# Reading a minibinder's interface, one swap at a time

A tyrosine on one of the target's strands meets a cluster of aromatic and aliphatic side chains from the binder. The target is a DUF35 domain-containing protein from Actinomycetes, possibly a single domain of it, and the binder is a 70-residue minibinder with three helices.

Target sequence: MSASPTPAVARQVGAAWTQRHGERTTLTVTVCRACAGRWFPPRDTCSTCASDDVEDVTSDTRGTVYASSVVRTAPRGFQAPYVLAYVDISGVRILAHSPSSDRALTPGTEVELTVAPIADSAEGAVLSYAVTPIDDQPAPSGEQR

Starting binder: GFLEELEKELKKVYRKYGFLPLFGQYMAIARELFEGFPEEAPETPEEQKEFAKRYAEDIEKELIKVKKNA

The two are predicted to dock like this:
């Protein structure tokens, strides 16, 4: 009767590019060794210069919001309204949901990567890499850092 | 179909605001969600077209981004 607290998971968007262990979440980013370009999701060939001299690296766990918006017209199963964020992480701009947010994130807001439900289906939860605001900054006080 | 209508409308917004490099990421997510769960898509062709337009309008209407010099 008392089963696992985790509900059944029907799918995880981007599972192949997401690393999760404990509380940390990171993404796989590809770096071109020829032109220093970076991109997500990972690829075997540089999108800029076509070099095959690329490597995959693990992203930072935090990033900064470049842009954000709110989707209010959502398919069944999505928790509308929901927030989309375009965040800069490890030199790459990545689109992610922010299920913990109820309004567009202000550009410049720091966020951290997580894995979170973005939709429900009859077969279980749909998970995805996602971002959540880091709201532990003190008020401006003159500290410079 | 629905994904074709969504792609058409989103590309217009993503082109307008310089987000085209991110367009592929969104379409990959949308395909994974809607091709795997067709019951989650709008049911009729008319609903699919209206949904796609509305979805793109939502993104554009509430978009907040870093402002660049014009």
């Amino acid at each position: 009767m008392s089963a696992s607290p985790t509900p059944a998971v029907a799918r995880q968007v981007g599972a192949a590019w997401t690393q999760r262990h404990g509380e940390r979440t990171t993404l796989t980013v590809t770096v071109c060794r020829a032109c220093a370009g970076r991109w997500f999701p990972p690829r075997d060939t540089c999108s800029t210069c076509a070099s095959d001299d690329v490597e995959d690296v693990t992203s930072d766990t935090r990033g900064t919001v470049y842009a954000s918006s709110v989707v209010r017209t959502a398919p069944r199963g999505f928790q509308a309204p929901y927030v989309l964020a375009y965040v800069d992480i490890s030199g790459v701009r990545i689109l992610a949901h922010s299920p913990s947010s109820d309004r567009a994130l202000t550009p410049g807001t720091e966020v951290e990567l997580t894995v979170a439900p973005i939709a429900d289906s009859a077969e279980g939860a749909v998970l995805s890499y996602a971002v959540t605001p880091i709201d532990d900054q003190p008020a401006p006080s003159g500290e410079q850092r | 179909g629905f994904l074709e209508e969504l792609e058409k409308e989103l590309k217009k917004v993503y082109r307008k605001y310089g987000f085209l490099p991110l367009f592929g990421q969104y379409m990959a997510i949308a395909r994974e969600l809607f091709e795997g769960f067709p019951e989650e898509a709008p049911e009729t062709p008319e609903e699919q077209k209206e949904f796609a337009k509305r979805y793109a309008e939502d993104i554009e209407k509430e978009l907040i981004k870093v402002k660049k010099n014009a």

That tyrosine is the target's Y86. Nearby, binder helix 2 runs across target L95 and V13, while helix 3 follows the target's strand and loop from Y66 to P75. All structures and binding outcomes here are computed predictions, with nothing measured.

Each variant makes one swap in the template, meaning the best binder so far, and is compared with it.

## Variant 1: E40→P

Problem: The binder's E40 sits in a loop and rests against target R76. What happens with a rigid proline there?

Solution: Predicted binding is essentially unchanged, and the template keeps E40. Proline makes no lasting contact with the target, which suggests that the glutamate's packing contributes little.

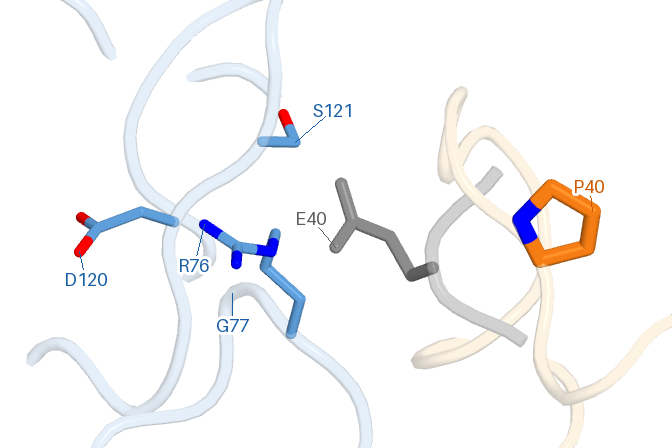
E40→P near target R76, G77, D120 and S121, with the old side chain in gray, the new one in orange and target residues in blue. The close-ups each come from a single predicted structure, whose polar contacts are dashed; the description keeps to bonds found in a majority of the models.

## Variant 2: K65→E

Problem: On binder helix 3, K65 lies against target Y66 and A67. Does reversing its charge matter?

Solution: The swap is predicted to be tolerated, and the template stays as it is. Glutamate keeps only the contact with A67. Neither of those target residues is charged, which may explain the indifference.

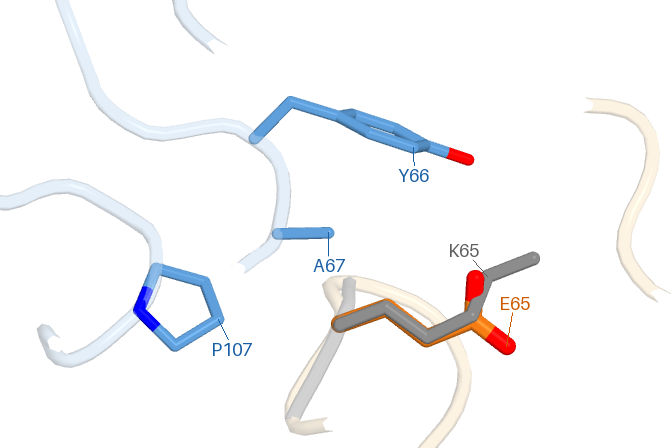
K65→E beside target Y66, A67 and P107.

## Variant 3: Q25→L

Problem: From binder helix 2, Q25 hydrogen-bonds to the backbone of target F40, R93 and L95, and leans on F40. How does the similarly sized leucine compare?

Solution: Predicted affinity falls, so Q25 stays. The variant cannot be placed reliably on the target. Leucine's side chain makes no hydrogen bonds, so it probably leaves those backbone groups without the partner that glutamine's amide supplies.

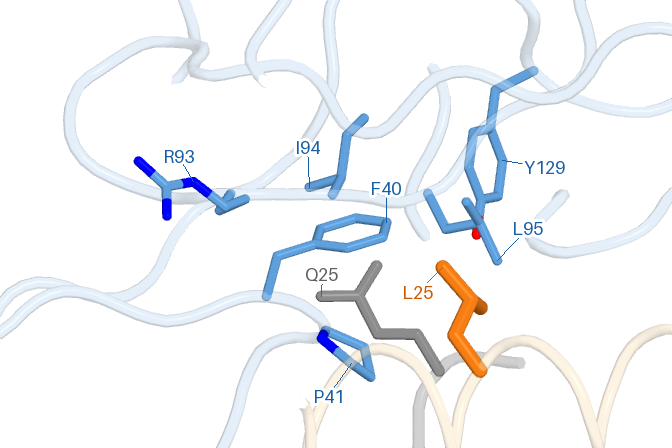
Q25→L among target F40, P41, R93, I94 and L95.

## Variant 4: Y26→D

Problem: Next along helix 2, the binder's Y26 touches target L95. What does a small, charged aspartate do in place of the ring?

Solution: Predicted affinity holds about level, and the swap is not carried forward. Aspartate still reaches L95, although a few contacts elsewhere drop away. A large ring appears to be optional here.

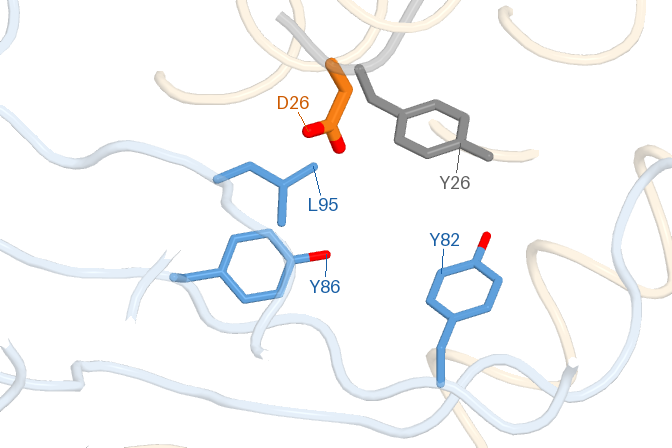
Y26→D with target Y82, Y86 and L95.

## Variant 5: E43→L

Problem: The binder's loop residue E43 only grazes target R76. What follows from making it hydrophobic?

Solution: This variant is predicted to bind more weakly, and the template retains E43. No dependable pose emerges, and the faint original contact explains little. One possibility is that glutamate's attraction to arginine helps even without close packing.

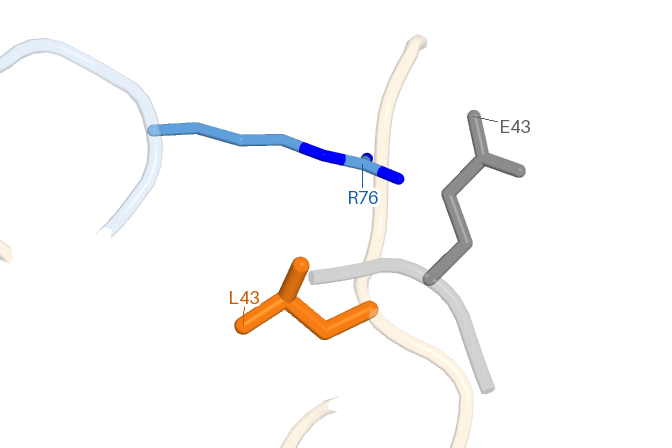
E43→L next to target R76.

## Variant 6: Y26→H

Problem: The binder still has Y26 against target L95. How does histidine, a smaller polar ring, fare?

Solution: Predicted binding is improved, and H26 enters the template. Histidine touches L95 as tyrosine does, while binder Y55 stops packing against target Y82. The smaller ring may fit more comfortably, but the contacts do not account for the gain.

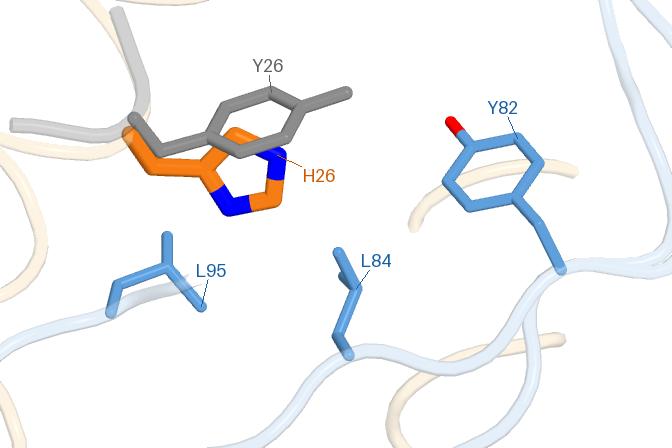
Y26→H alongside target Y82, L84 and L95.

## Variant 7: E32→T

Problem: On binder helix 2, E32 touches target V13, hydrogen-bonds to the backbone of G14 and uses its own backbone to bond with R11. What changes with a shorter, neutral threonine?

Solution: Predicted binding is about the same, so E32 remains. Threonine lies against R11 and V13 without those hydrogen bonds, and binder L33 loses touch with V13. The bonds may be worth little, or the new packing may offset them.

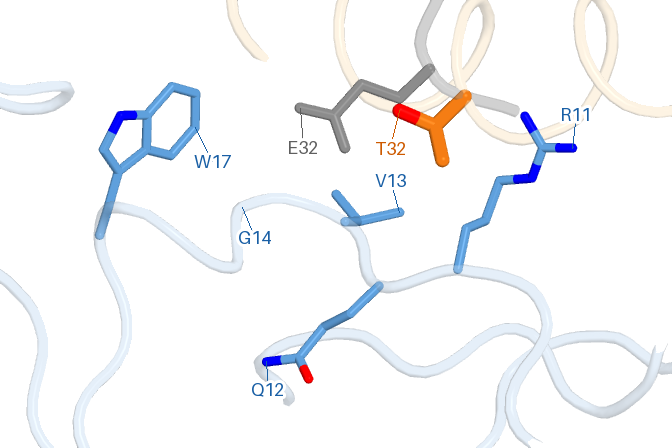
E32→T near target R11, V13, G14 and W17.

## Variant 8: H26→V

Problem: The binder's H26 faces the hydrophobic L95 of the target. What if it becomes valine?

Solution: Predicted affinity falls sharply, and histidine stays. There is no trustworthy pose to inspect. Tyrosine, aspartate and histidine all fit here despite differing in size and charge, so shape is a plausible cause. Only valine branches at its first side-chain carbon, which may crowd the helix or its neighbors.

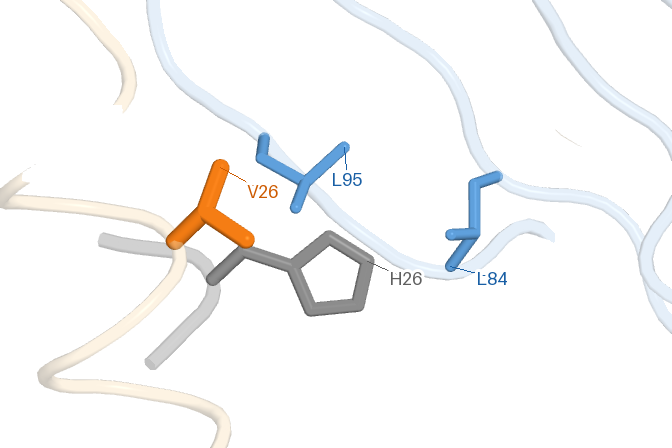
H26→V facing target L84 and L95.

## Variant 9: V66→M

Problem: Near the end of helix 3, binder V66 shares a backbone hydrogen bond with target Y66 and nestles against that residue and P107. What does the longer methionine do?

Solution: The swap is predicted to be damaging and is set aside. Methionine keeps a hydrogen bond and packing with target Y66 but leaves P107 for A67 and Y86. Binder F19 loses its contacts with target Y66, A67 and Y86, so methionine seems to displace a neighbor from surface that is already covered.

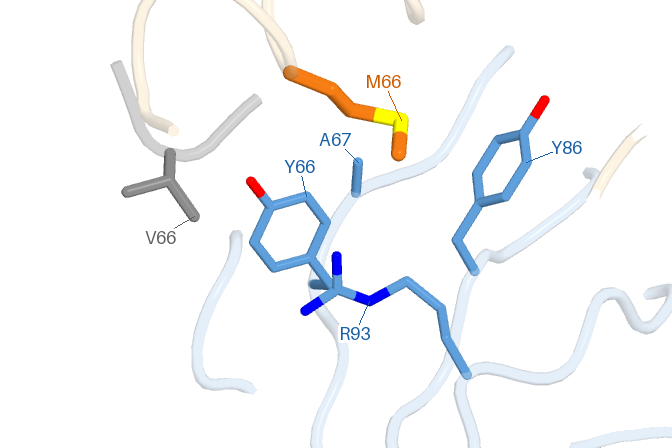
V66→M with target Y66, A67, Y86 and R93, the old binder laid onto the new pose.

## Variant 10: F51→Y

Problem: On binder helix 3, F51 covers target loop residues T73, A74 and P75. Does adding a hydroxyl make a difference?

Solution: Tyrosine is predicted to be tolerated, with no clear advantage, and F51 is kept. The new ring loses T73 but still covers A74 and P75, probably preserving the useful part of the packing.

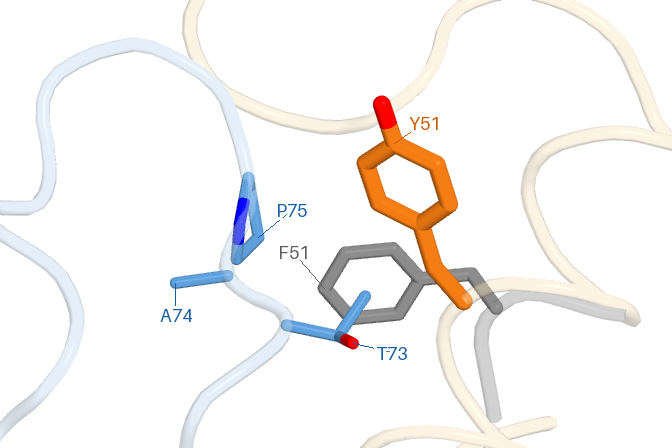
F51→Y against target T73, A74 and P75.

## Variant 11: E62→Y

Problem: The binder's E62, on helix 3, touches target V70 and forms a salt bridge with R72. How does tyrosine fare there?

Solution: Predicted binding is greatly reduced, and the template keeps E62. The variant has no convincing placement on the target. The swap both removes a charge and adds a long, rigid ring that may be hard to accommodate, and this variant alone cannot separate the two effects.

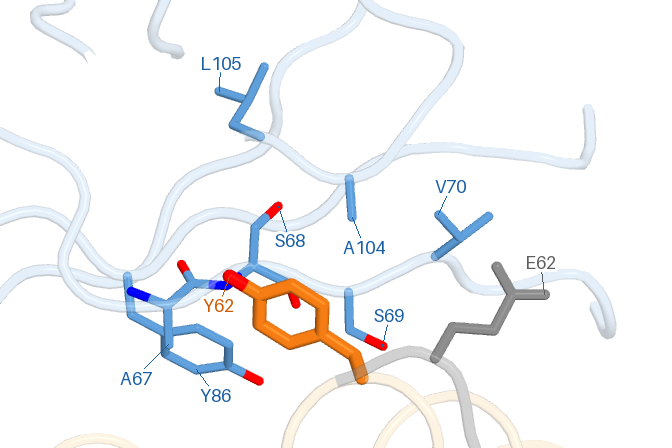
E62→Y laid onto the earlier design's pose, near target A67, S68, S69, V70 and Y86.

## Variant 12: D58→Y

Problem: One helical turn away, binder D58 rests on target R72 and hydrogen-bonds to the backbone of R72 and T73, as well as the T73 side chain. What does tyrosine do here?

Solution: The variant is predicted to bind far more weakly, so D58 stays. Its pose is uncertain. A short carboxylate is well suited to accepting hydrogen bonds from closely spaced loop groups, an arrangement that a bulky phenol is unlikely to reproduce.

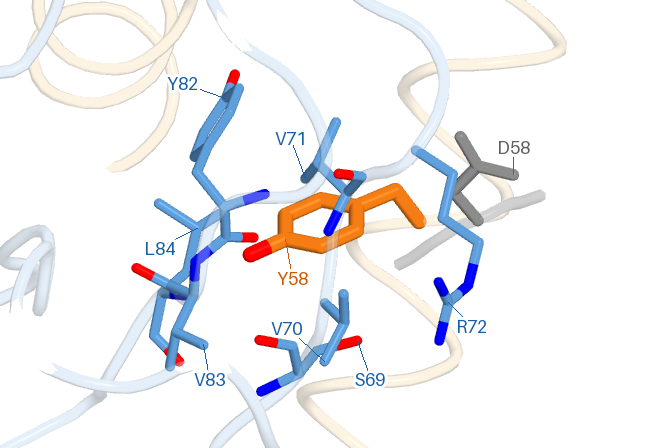
D58→Y laid onto the earlier design's pose, near target V70, V71, R72, Y82 and L84.

## Variant 13: E40→L

Problem: In the current template, loop residue E40 touches target R76 and hydrogen-bonds to its backbone. What is the effect of leucine?

Solution: Predicted affinity rises, and L40 joins the template. Its backbone bonds to that of R76, and binder E43 gains a salt bridge to the same arginine, though some contacts elsewhere disappear. The loop may settle into a better arrangement. Proline also removes the charge but brings no gain, so leucine's shape or freer backbone probably matters.

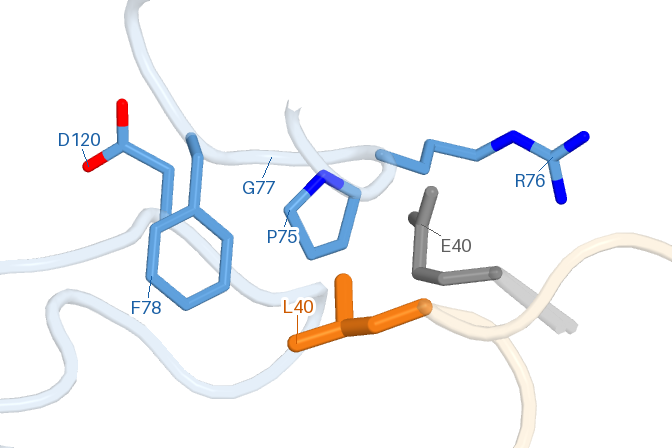
E40→L beside target P75, R76, G77, F78 and D120.

## Variant 14: F19→Y

Problem: In the loop before helix 2, binder F19 sits against target Y66, A67 and Y86. What happens when this ring gains a hydroxyl?

Solution: Predicted binding is reduced, and F19 is retained. Tyrosine merely brushes target Y66, while binder L22 loses target I94 and binder I59 loses target S69 and L84. The hydroxyl may lack room or a polar partner, pushing the ring out of position.

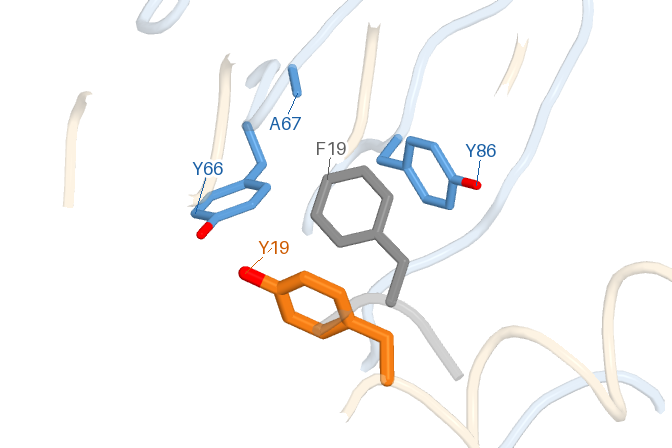
F19→Y by target Y66, A67 and Y86.

## Variant 15: E62→L

Problem: Binder E62 still touches target V70 and pairs with R72. How does leucine compare?

Solution: The swap is predicted to be highly advantageous and becomes part of the template. The pose shifts, with leucine settling against target A67, S68, S69 and Y86. Binder Q25 and A28 gain contact with target P41, and binder E32 with target W17, while binder Y14 and F19 give up some packing.

The salt bridge therefore looks dispensable. Leucine seems to fit a patch beside Y86, and the result with tyrosine more likely reflects its bulk or hydroxyl than the lost charge.

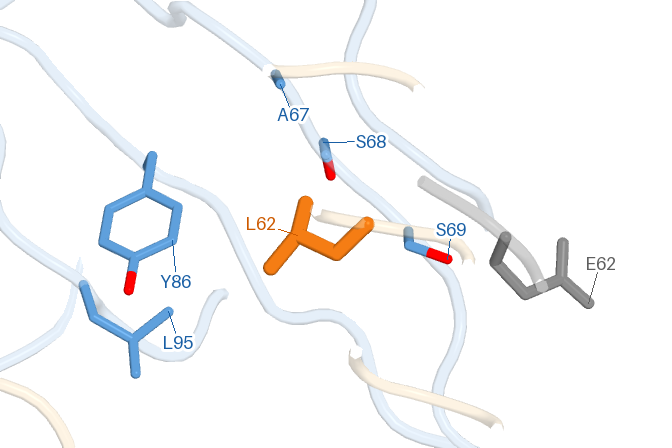
E62→L with target A67, S68, S69, Y86 and L95, the old binder laid onto the new pose.

## Variant 16: R54→E

Problem: On helix 3, binder R54 lies against target T73 and hydrogen-bonds to it through its own backbone. What does the opposite charge do?

Solution: Predicted binding is effectively unchanged, and R54 stays. Glutamate loses the hydrogen bond but keeps the packing, suggesting that either side chain's carbon stem can serve.

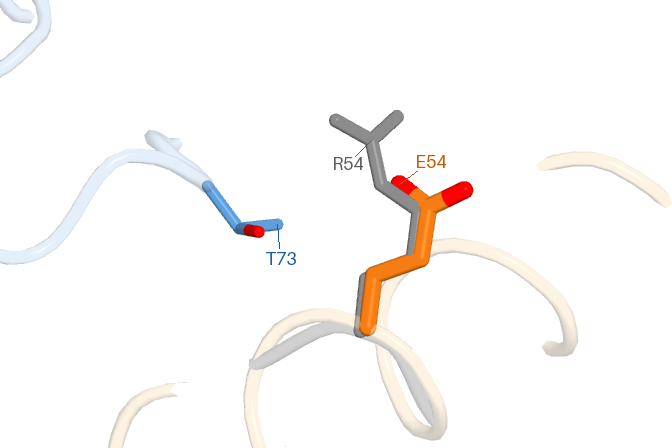
R54→E next to target T73.

## What this target wants

The best design carries Y26→H, E40→L and E62→L. It is predicted to bind far more tightly than the starting binder, with a confidently modelled interface.

Final binder: GFLEELEKELKKVYRKYGFLPLFGQHMAIARELFEGFPELAPETPEEQKEFAKRYAEDIEKLLIKVKKNA

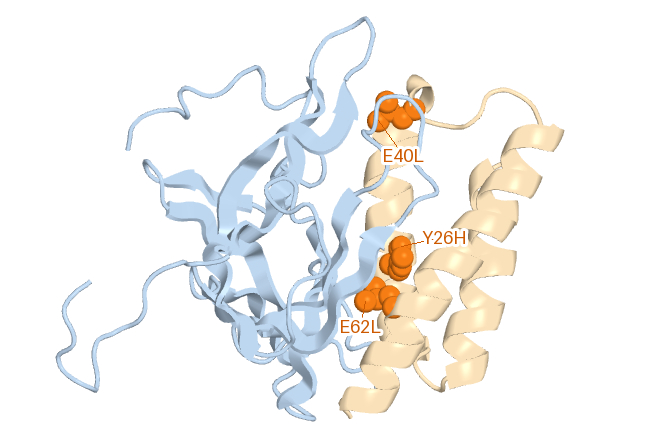
The whole final complex, with the target in pale blue, the binder in pale orange and side chains that differ from the start as orange spheres.

The predictions favor polar side chains where the target offers its backbone: an amide at binder position 25 for target F40, R93 and L95, and a short carboxylate at 58 for target R72 and T73. Beside target Y86, they favor a medium-sized aliphatic residue, with leucine at 62 giving the largest predicted gain.

Facing target L95, histidine is the best residue tried at binder position 26. At target R76, the favored binder loop combines L40 with an acidic E43. Binder positions 32, 51, 54 and 65 look more forgiving, though each is sampled with only one swap.

The predictions argue against leucine at binder positions 25 and 43, branched valine at 26, and bulky tyrosine at 58 or 62. They also prefer phenylalanine to tyrosine at 19 and valine to methionine at 66, although both comparisons come before the pose shifts. Added hydrophobic surface appears to help only where it fits and spares the polar contacts that anchor the binder.